The target is the RNA-binding protein KhpA.

Target sequence: MEELLITLVTGLVEDKAAVQVQKDEPNEEGVTVYHIHVAADDMGRVIGKQGRIAKAIRTVMRAAAVRVGEKIQVDID

Starting antibody Fv, numbered sequentially along each chain: VH: QVQLVQSGAELKKPGASVKLSCKASGYTFTDYAISWVKQATGQGLEWIGEIRPSSGKTYYNEKFKGRATLTADKSTSTAYMELRSLRSEDSAVYFCARVSKSLGFLIWGTGTTVTVSS VL: DIQMTQSPSSLSASVGDRVTITCKASDHDFLGVAWYQQKPGQAPRLLISGDLERATGVPSRFSGSGTGKDYTLTISSLQPEDFATYYCQQHNLKYVTFGGGTKVEIK

In silico complex, binder last:
């Protein structure tokens, strides 16, 4: 899951070295939050107009999570 | 558990200043920006500004620029908002919130009531 | 900056009703529109994130949609706990603007 998220985001950013991922423990609802941080100048590219790129990233991640039976949230900041 | 704990209620006179605090816990303080939001009684939400603790970078609503000052103390994981030259219309609840650029304001403090009266 | 015009300012509805709240941006230069619910005496609660996804723990009856300048929060079947004030919010990385709010009341 973490590697997939890194792969998706590093394909969109200029500063690949600034990309960092953190995985939380599952919360009380069993949801695992994946946090990915990017350089400030890359944030517009990763989110996209009207959030379209971020939504696409979450769709791919959610599909992958279903295959392993995991409930997830993706936080891009 | 991620939390934002805000300072207690303030009673001030016109022309005074107030400095509100917002202590973060349960996450790495420097990973996210903190926004401040005003809500006067019976009114909507009004964004004041935002600070990113890692860099100290700030953005302000033009309405509050020159009167509001946002700071952050990394050693105590605490964000501050100072509002100067208080007026009666500054009487409000002031929230802090942790900012995610993709999610929005998921984590909020419980708010601090500021009352400005002569 | 970008203004968010939210309508209606208030509405009355019955349990089970479909409720639609709209928000219109004054310009296109923003990255997302989020939606918040607020009950009296409480902090706002994120319902719909800036990419129009439901936040964790938000019931499936809430949905966000929109494109360009026009955004909609829909509650497909209003429940007793949904009587609250709702706010839209835009951001463009440097600036945040809230809509004026929509109060949803029991009919």
């Amino acid at each position: 899951m973490e590697e997939l998220l890194i792969t998706l985001v590093t394909g969109l950013v200029e500063d690949k070295a600034a990309v960092q991922v953190q995985k939380d423990e599952p919360n009380e609802e069993g949801v695992t939050v994946y946090h990915i941080h990017v350089a400030a100048d890359d944030m517009g590219r990763v989110i996209g107009k009207q959030g379209r790129i971020a939504k696409a990233i979450r769709t791919v991640m959610r599909a992958a999570a279903v295959r392993v039976g995991e409930k997830i949230q993706v936080d891009i900041d | 558990q991620v939390q934002l704990v805000q300072s207690g209620a303030e009673l001030k006179k016109p022309g005074a200043s107030v400095k509100l605090s917002c202590k973060a816990s349960g996450y790495t303080f420097t990973d996210y920006a903190i926004s401040w939001v005003k809500q006067a009684t019976g009114q909507g939400l009004e964004w004041i500004g935002e600070i990113r603790p890692s860099s100290g970078k700030t953005y302000y609503n033009e309405k509050f620029k020159g009167r509001a000052t946002l700071t952050a103390d990394k050693s105590t994981s605490t964000a501050y908002m100072e509002l100067r030259s208080l007026r009666s219309e500054d009487s409000a609840v002031y929230f802090c919130a942790r900012v995610s650029k993709s999610l929005g304001f998921l984590i909020w403090g419980t708010g601090t009531t500021v009352t400005v009266s002569s | 900056d970008i203004q968010m015009t939210q309508s209606p300012s208030s509405l009355s509805a019955s349990v089970g009703d479909r409720v639609t709240i709209t928000c219109k941006a004054s310009d296109h230069d923003f990255l997302g529109v989020a939606w918040y619910q607020q009950k009296p005496g409480q902090a706002p609660r994120l319902l719909i994130s800036g990419d129009l996804e439901r936040a964790t723990g938000v019931p499936s009856r809430f949905s966000g949609s929109g494109t360009g300048k026009d955004y909609t929060l829909t509650i497909s079947s209003l429940q007793p706990e949904d009587f609250a004030t709702y706010y839209c919010q835009q951001h463009n990385l440097k600036y945040v603007t809230f809509g004026g709010g929509t109060k949803v009341e029991i009919k």

All structures and effects described here are computational predictions, not measurements.

## Heavy-chain R98K+L103A

Both edits lie in CDR-H3, where R98 grazes target D75 and L103 rests against it. Together they are predicted to hurt binding, and the starting Fv remains the working design. The variant has no reliable placement on the target. Alanine may remove useful packing, but its effect cannot be separated from that of R98K.

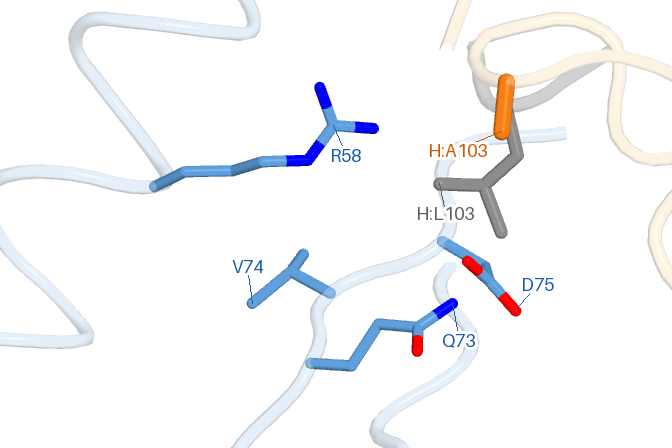
Heavy-chain L103A is shown near target R58, Q73, V74 and D75, with the old side chain gray, the new one orange and target residues blue. In every panel, a dashed line is a polar contact in that particular model; the text follows the consensus of the predictions, so the two can differ.

## Heavy-chain R98G+K101R

This variant replaces CDR-H3 R98 along with K101, which lies against target M43 and hydrogen-bonds through its backbone to target D77. Predicted affinity goes down, and neither edit is kept. The new contacts are uncertain; glycine could loosen the loop, or the broader arginine tip could fit poorly.

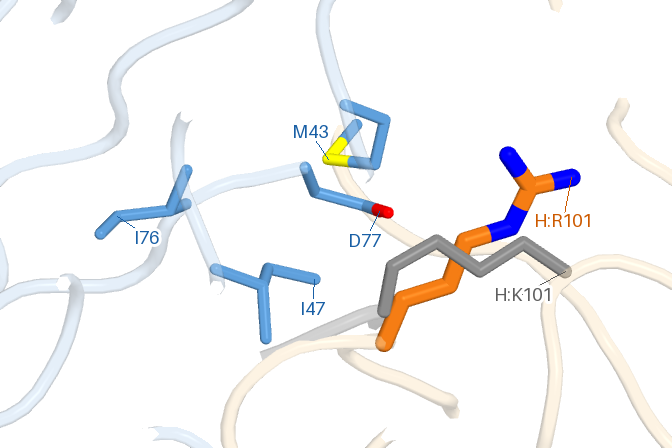
Heavy-chain K101R is shown with target M43, I47, I76 and D77.

## Heavy-chain S102V+L103E

In CDR-H3, S102 hydrogen-bonds to target R58 and the backbone of target I76, while L103 contacts target D75. With both replaced, the modelled interaction is undermined, and the pair is dropped. No dependable pose emerges. Valine lacks serine's hydroxyl and glutamate brings negative charge near an aspartate, so either could be responsible.

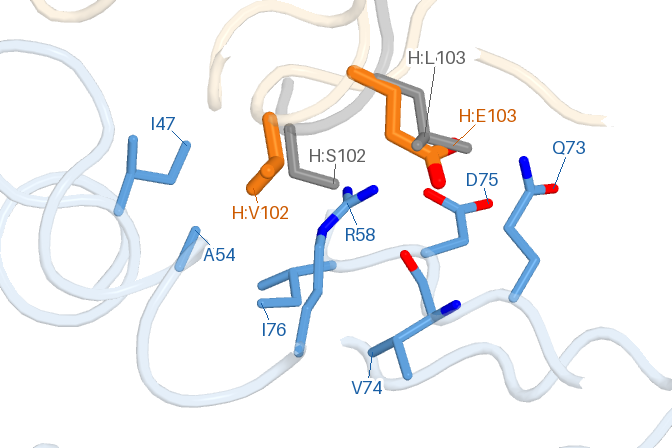
Heavy-chain S102V+L103E is laid onto the earlier design's pose beside target R58, D75 and I76.

## Heavy-chain D31S

D31 in CDR-H1 hydrogen-bonds to target Q22 and leans on target H37. With serine here, predicted binding persists essentially unchanged, and the working design stays as it is. Serine only brushes target Q22, H37 and D77, suggesting that the aspartate's contacts contribute little overall.

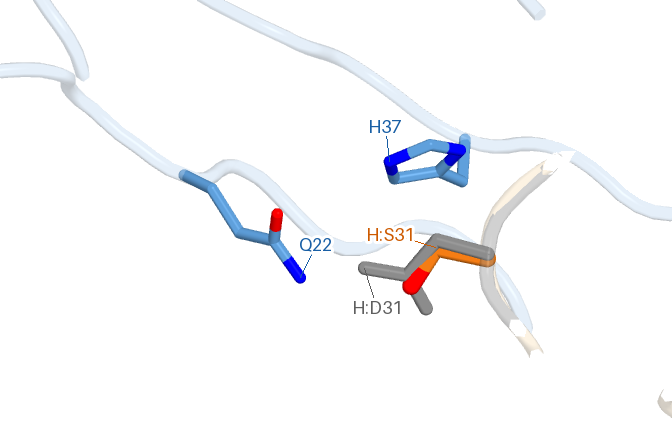
Heavy-chain D31S is shown with target Q22 and H37.

## Heavy-chain S102I

Here S102, which touches target R58 and pairs backbone to backbone with target I76, is edited alone. Binding is expected to decrease relative to the working design, so serine stays. The variant cannot be placed with confidence. Like valine, isoleucine is branched and has no hydroxyl, which probably suits this close approach to a target strand poorly.

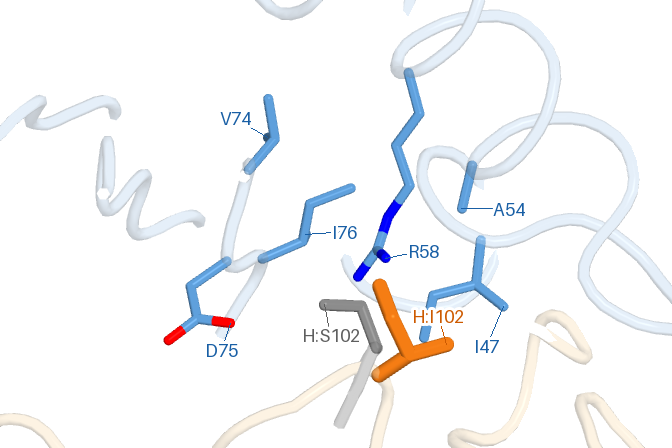
Heavy-chain S102I is shown among target I47, A54, R58 and I76.

## Light-chain E53R

This edit reverses the charge of E53 in CDR-L2, the salt-bridge partner of target R62. It is predicted to hurt binding and is not retained. Although the bound arrangement is unresolved, a likely cause is that attraction gives way to repulsion beside the target's basic helix, which carries K55, R58 and R62.

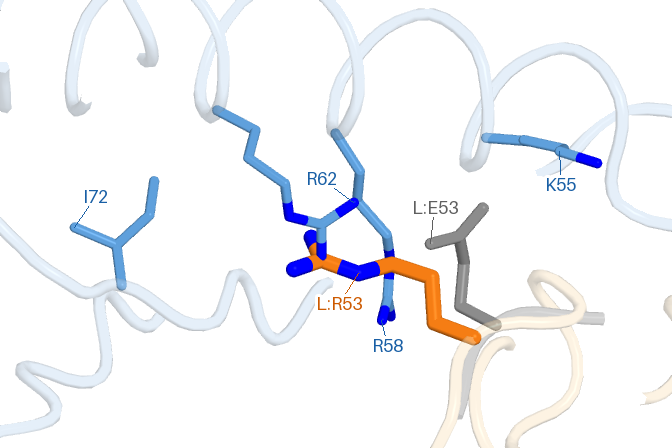
Light-chain E53R is laid onto the earlier design's pose near target K55, R58 and R62.

## Light-chain L31N

L31 in CDR-L1 sits against target I47 and shares a backbone hydrogen bond with target G51. Predicted affinity for the asparagine variant goes up, and L31N enters the working design. Asparagine keeps the backbone bond and trades the nonpolar contact for a hydrogen bond to the backbone of target G48. Its amide appears better matched to the exposed peptide groups of this glycine-rich target loop.

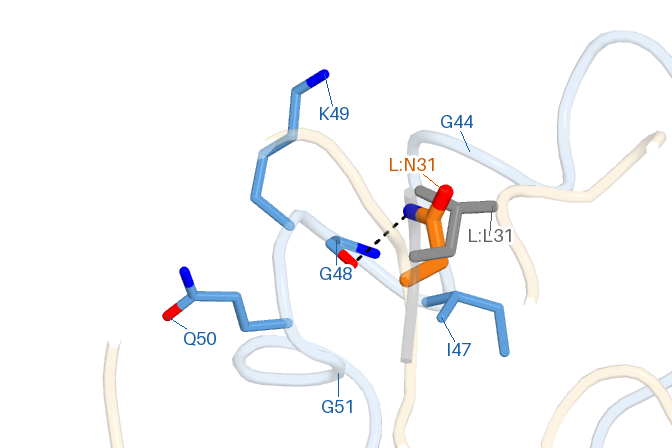
Light-chain L31N is shown with target I47, G48, Q50 and G51.

## Heavy-chain D31K+S100T

D31 in CDR-H1 contacts target Q22 and H37, and S100 in CDR-H3 hydrogen-bonds to target D75. Owing to these two edits, the modelled interaction is severely undermined, and both are discarded. No trustworthy structure shows why. The charge reversal may be unfavorable, or threonine's extra methyl group may crowd a closely fitted hydrogen bond.

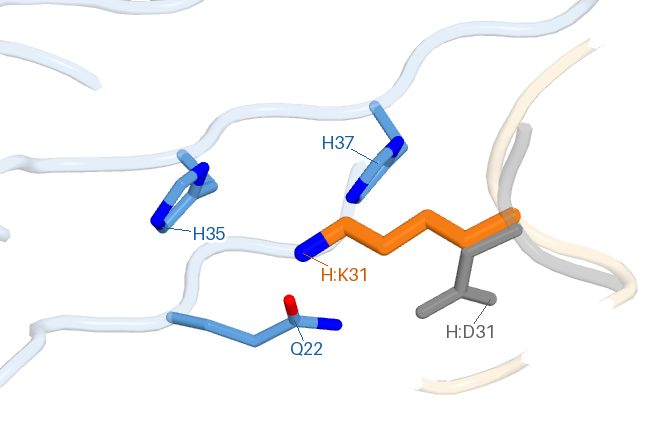
Heavy-chain D31K is laid onto the earlier design's pose beside target Q22, H35 and H37.

## Heavy-chain Y32F + light-chain L93P

Y32 in CDR-H1 hydrogen-bonds to target H35 and D75 and lies against target H37, D75 and D77; L93 in CDR-L3 contacts target M43. Predicted binding deteriorates, leaving the working design unchanged.

Phenylalanine touches target H35 without either hydrogen bond, proline still meets target M43, and the pose shifts. Heavy-chain S102 gains a hydrogen bond to target D75, but backbone bonds from heavy-chain K101 to target D77 and from light-chain F30 to target Q50 disappear. Either the missing hydroxyl or proline's constrained backbone could drive this rearrangement.

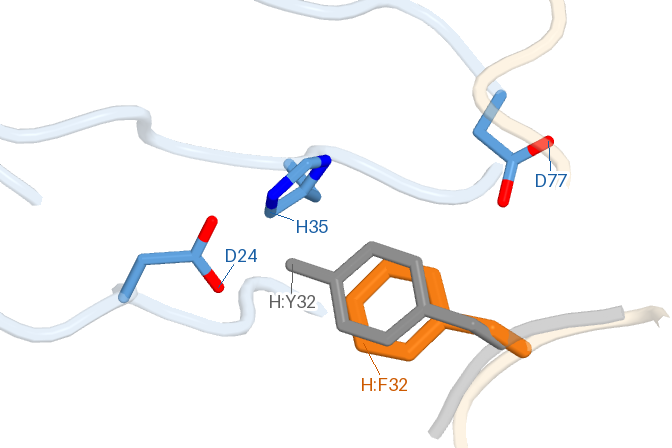
Heavy-chain Y32F is shown near target D24, H35 and D77, with the old binder laid onto the new pose.

## Light-chain L93V

This edit shortens the CDR-L3 leucine that rests on target M43. Binding is expected to fall far below that of the working design, so leucine is retained. The complex is too uncertain to supply new contacts. Valine, like proline, has less reach than leucine, which suggests that length and shape matter here as well as hydrophobicity.

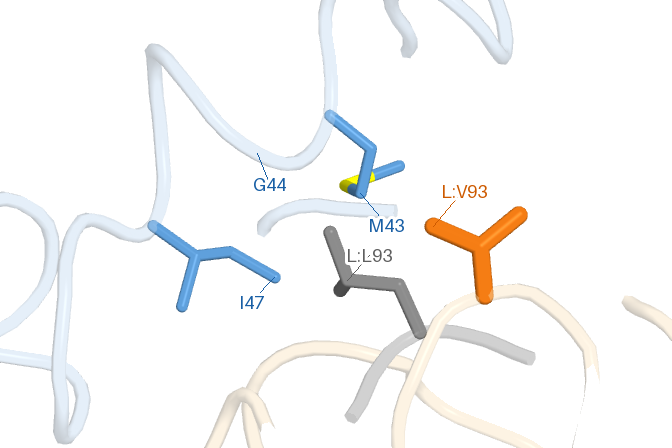
Light-chain L93V is shown with target M43, G44 and I47.

## Light-chain D51E

D51 in CDR-L2 lies against target K55 and R58 and forms a salt bridge with the latter. Lengthening it to glutamate is predicted to hurt binding, and the edit is set aside. The salt bridge survives, packing moves to target A54, and the backbone of light-chain G57 gains a hydrogen bond to target E29. These contacts do not clearly explain the decline.

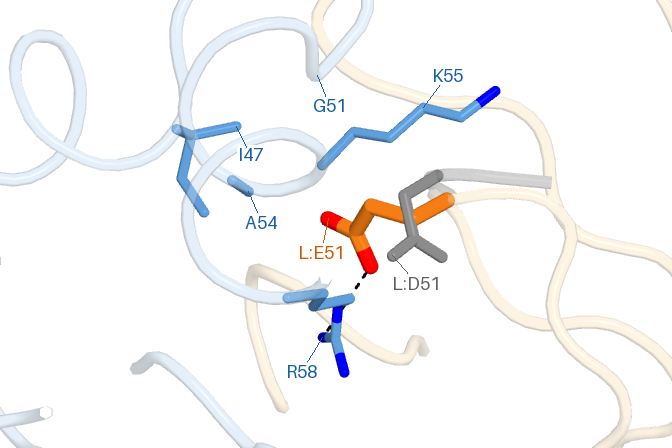
Light-chain D51E is shown with target A54, K55 and R58.

## Heavy-chain S100P + light-chain D51N

Heavy-chain S100 hydrogen-bonds to target D75, while light-chain D51 pairs with target R58. Predicted affinity for the double variant goes down sharply, and neither edit is carried forward. No convincing pose is found. Proline removes a hydroxyl and restricts CDR-H3, while asparagine removes a charge, but their shares of the loss are unknown.

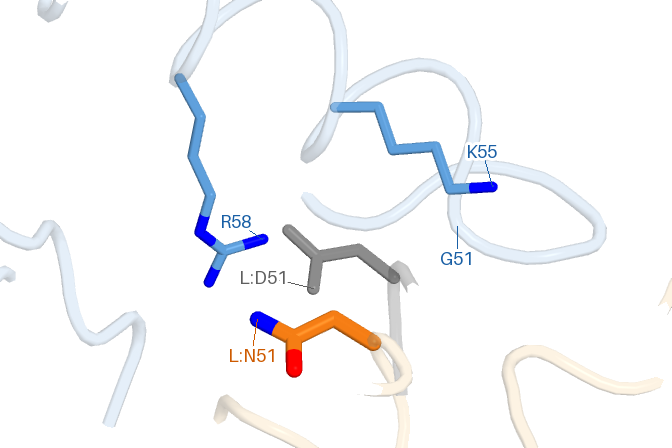
Light-chain D51N is shown with target G51, K55 and R58.

## Heavy-chain Y32L + light-chain T56I

Heavy-chain Y32 hydrogen-bonds to target H35 and D75, as T56 in CDR-L2 does to target Q73. With both made aliphatic, the computed interaction is weakened, and the pair is dropped. Leucine makes no lasting target contact, and isoleucine touches target Q73 without the hydrogen bond. Gains elsewhere, including a salt bridge from heavy-chain R98 to target D75, apparently fail to compensate. The result is consistent with a need for the tyrosine, though it does not isolate it.

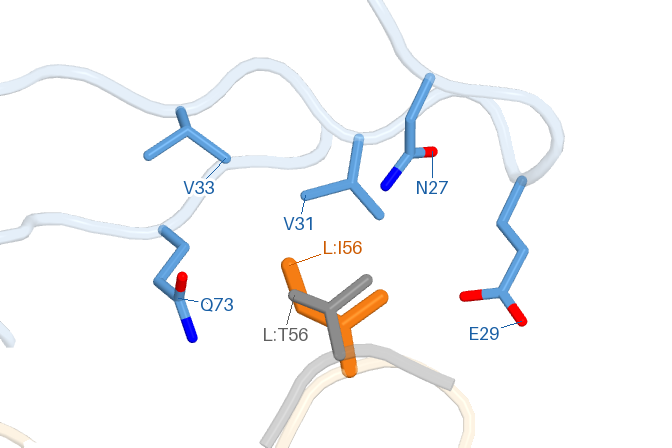
Light-chain T56I is shown near target N27, E29 and Q73.

## Light-chain D51Y

Tyrosine now replaces the CDR-L2 aspartate that contacts target K55 and R58. Predicted binding improves greatly, and D51Y joins L31N in the working design.

The tyrosine lies against target A54, K55, R58 and V74 and hydrogen-bonds to the V74 backbone. Target R58 loses its hydrogen bond to heavy-chain S102 but finds a new salt-bridge partner in light-chain E53. Light-chain G57 gains a backbone bond to target E29, while light-chain T56 loses its bond to target Q73. The gain probably arises because the ring covers the target helix while its hydroxyl reaches the adjacent strand, a combination that aspartate, glutamate and asparagine cannot offer.

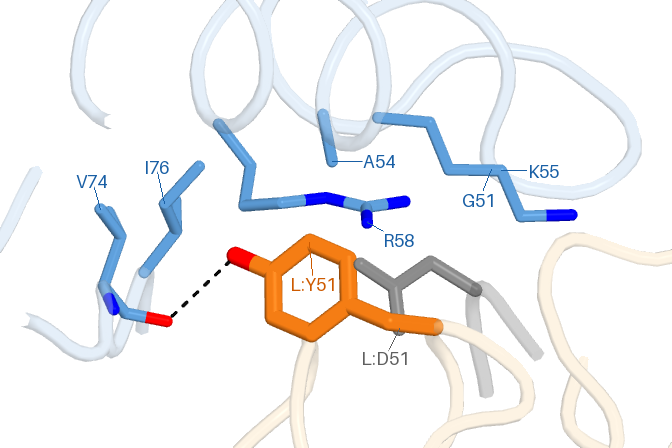
Light-chain D51Y is shown among target A54, K55, R58 and V74.

## Light-chain L52K

L52 in CDR-L2 makes only glancing contact with target K55. With lysine here, binding is expected to decrease steeply relative to the working design, which keeps its leucine. The variant has no well-defined pose. Losing so slight a contact hardly explains the result; repulsion from the basic helix or a change in loop shape is more plausible.

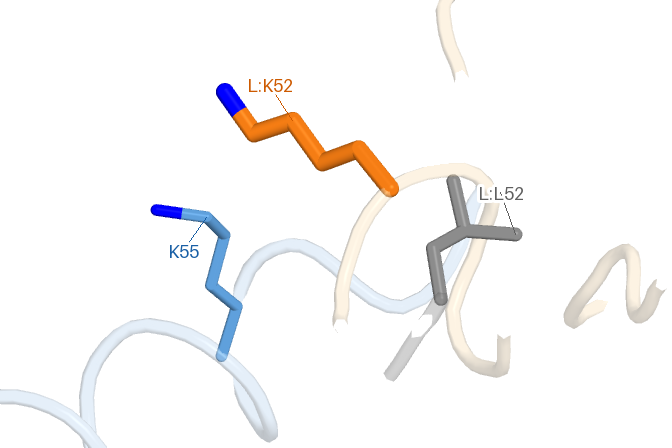
Light-chain L52K is shown beside target K55.

## Heavy-chain D31S + light-chain G50Y

In the working design, heavy-chain D31 rests on target H37 and bonds to it through the backbone, while G50 in CDR-L2 skims target K55. The paired edits are predicted to help binding, and both are adopted. Serine keeps the backbone bond but not the packing, and tyrosine still only skims target K55, so the contacts leave the gain unexplained. The earlier neutrality of D31S hints at G50Y, but that comparison involves a different working design.

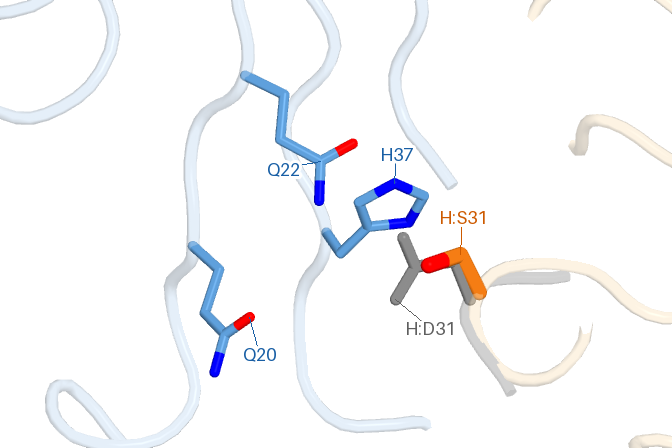
Heavy-chain D31S is shown with target Q20, Q22 and H37.

## The final design and the preferences of KhpA

The best design combines heavy-chain D31S with light-chain L31N+G50Y+D51Y. Its interface is confidently modelled, and it is predicted to bind far better than the starting Fv.

Final sequence: VH: QVQLVQSGAELKKPGASVKLSCKASGYTFTSYAISWVKQATGQGLEWIGEIRPSSGKTYYNEKFKGRATLTADKSTSTAYMELRSLRSEDSAVYFCARVSKSLGFLIWGTGTTVTVSS VL: DIQMTQSPSSLSASVGDRVTITCKASDHDFNGVAWYQQKPGQAPRLLISYYLERATGVPSRFSGSGTGKDYTLTISSLQPEDFATYYCQQHNLKYVTFGGGTKVEIK

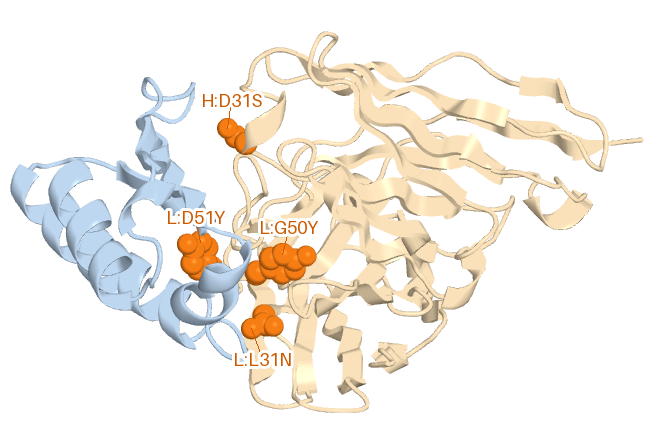
The whole final complex is shown with the target pale blue, the binder pale orange and side chains that differ from the start as orange spheres.

Against the target strands carrying H35, H37 and D75 to D77, the predictions favor a network of heavy-chain hydrogen bonds: tyrosine at 32 and small hydroxyl side chains at 100 and 102, supported by K101, L103 and the R52 salt bridge to target D77. Of these, only S102 is tested by a single edit. Heavy-chain position 31 accepts aspartate or serine.

In the light chain, they favor tyrosine at 51 above all, spanning the target's helix and strand. They also favor asparagine at 31 for the backbone of the target's G48 loop, glutamate at 53 for target R58 and R62, and leucine at 93 for target M43 and I47. Tyrosine at light-chain 50 may help.

The predictions disfavor positive charge at light-chain 52 or 53, a shorter side chain at light-chain 93 and branched hydrophobic residues at heavy-chain 102. On the weaker evidence of paired edits, they also argue against replacing heavy-chain Y32, R98, S100 or L103.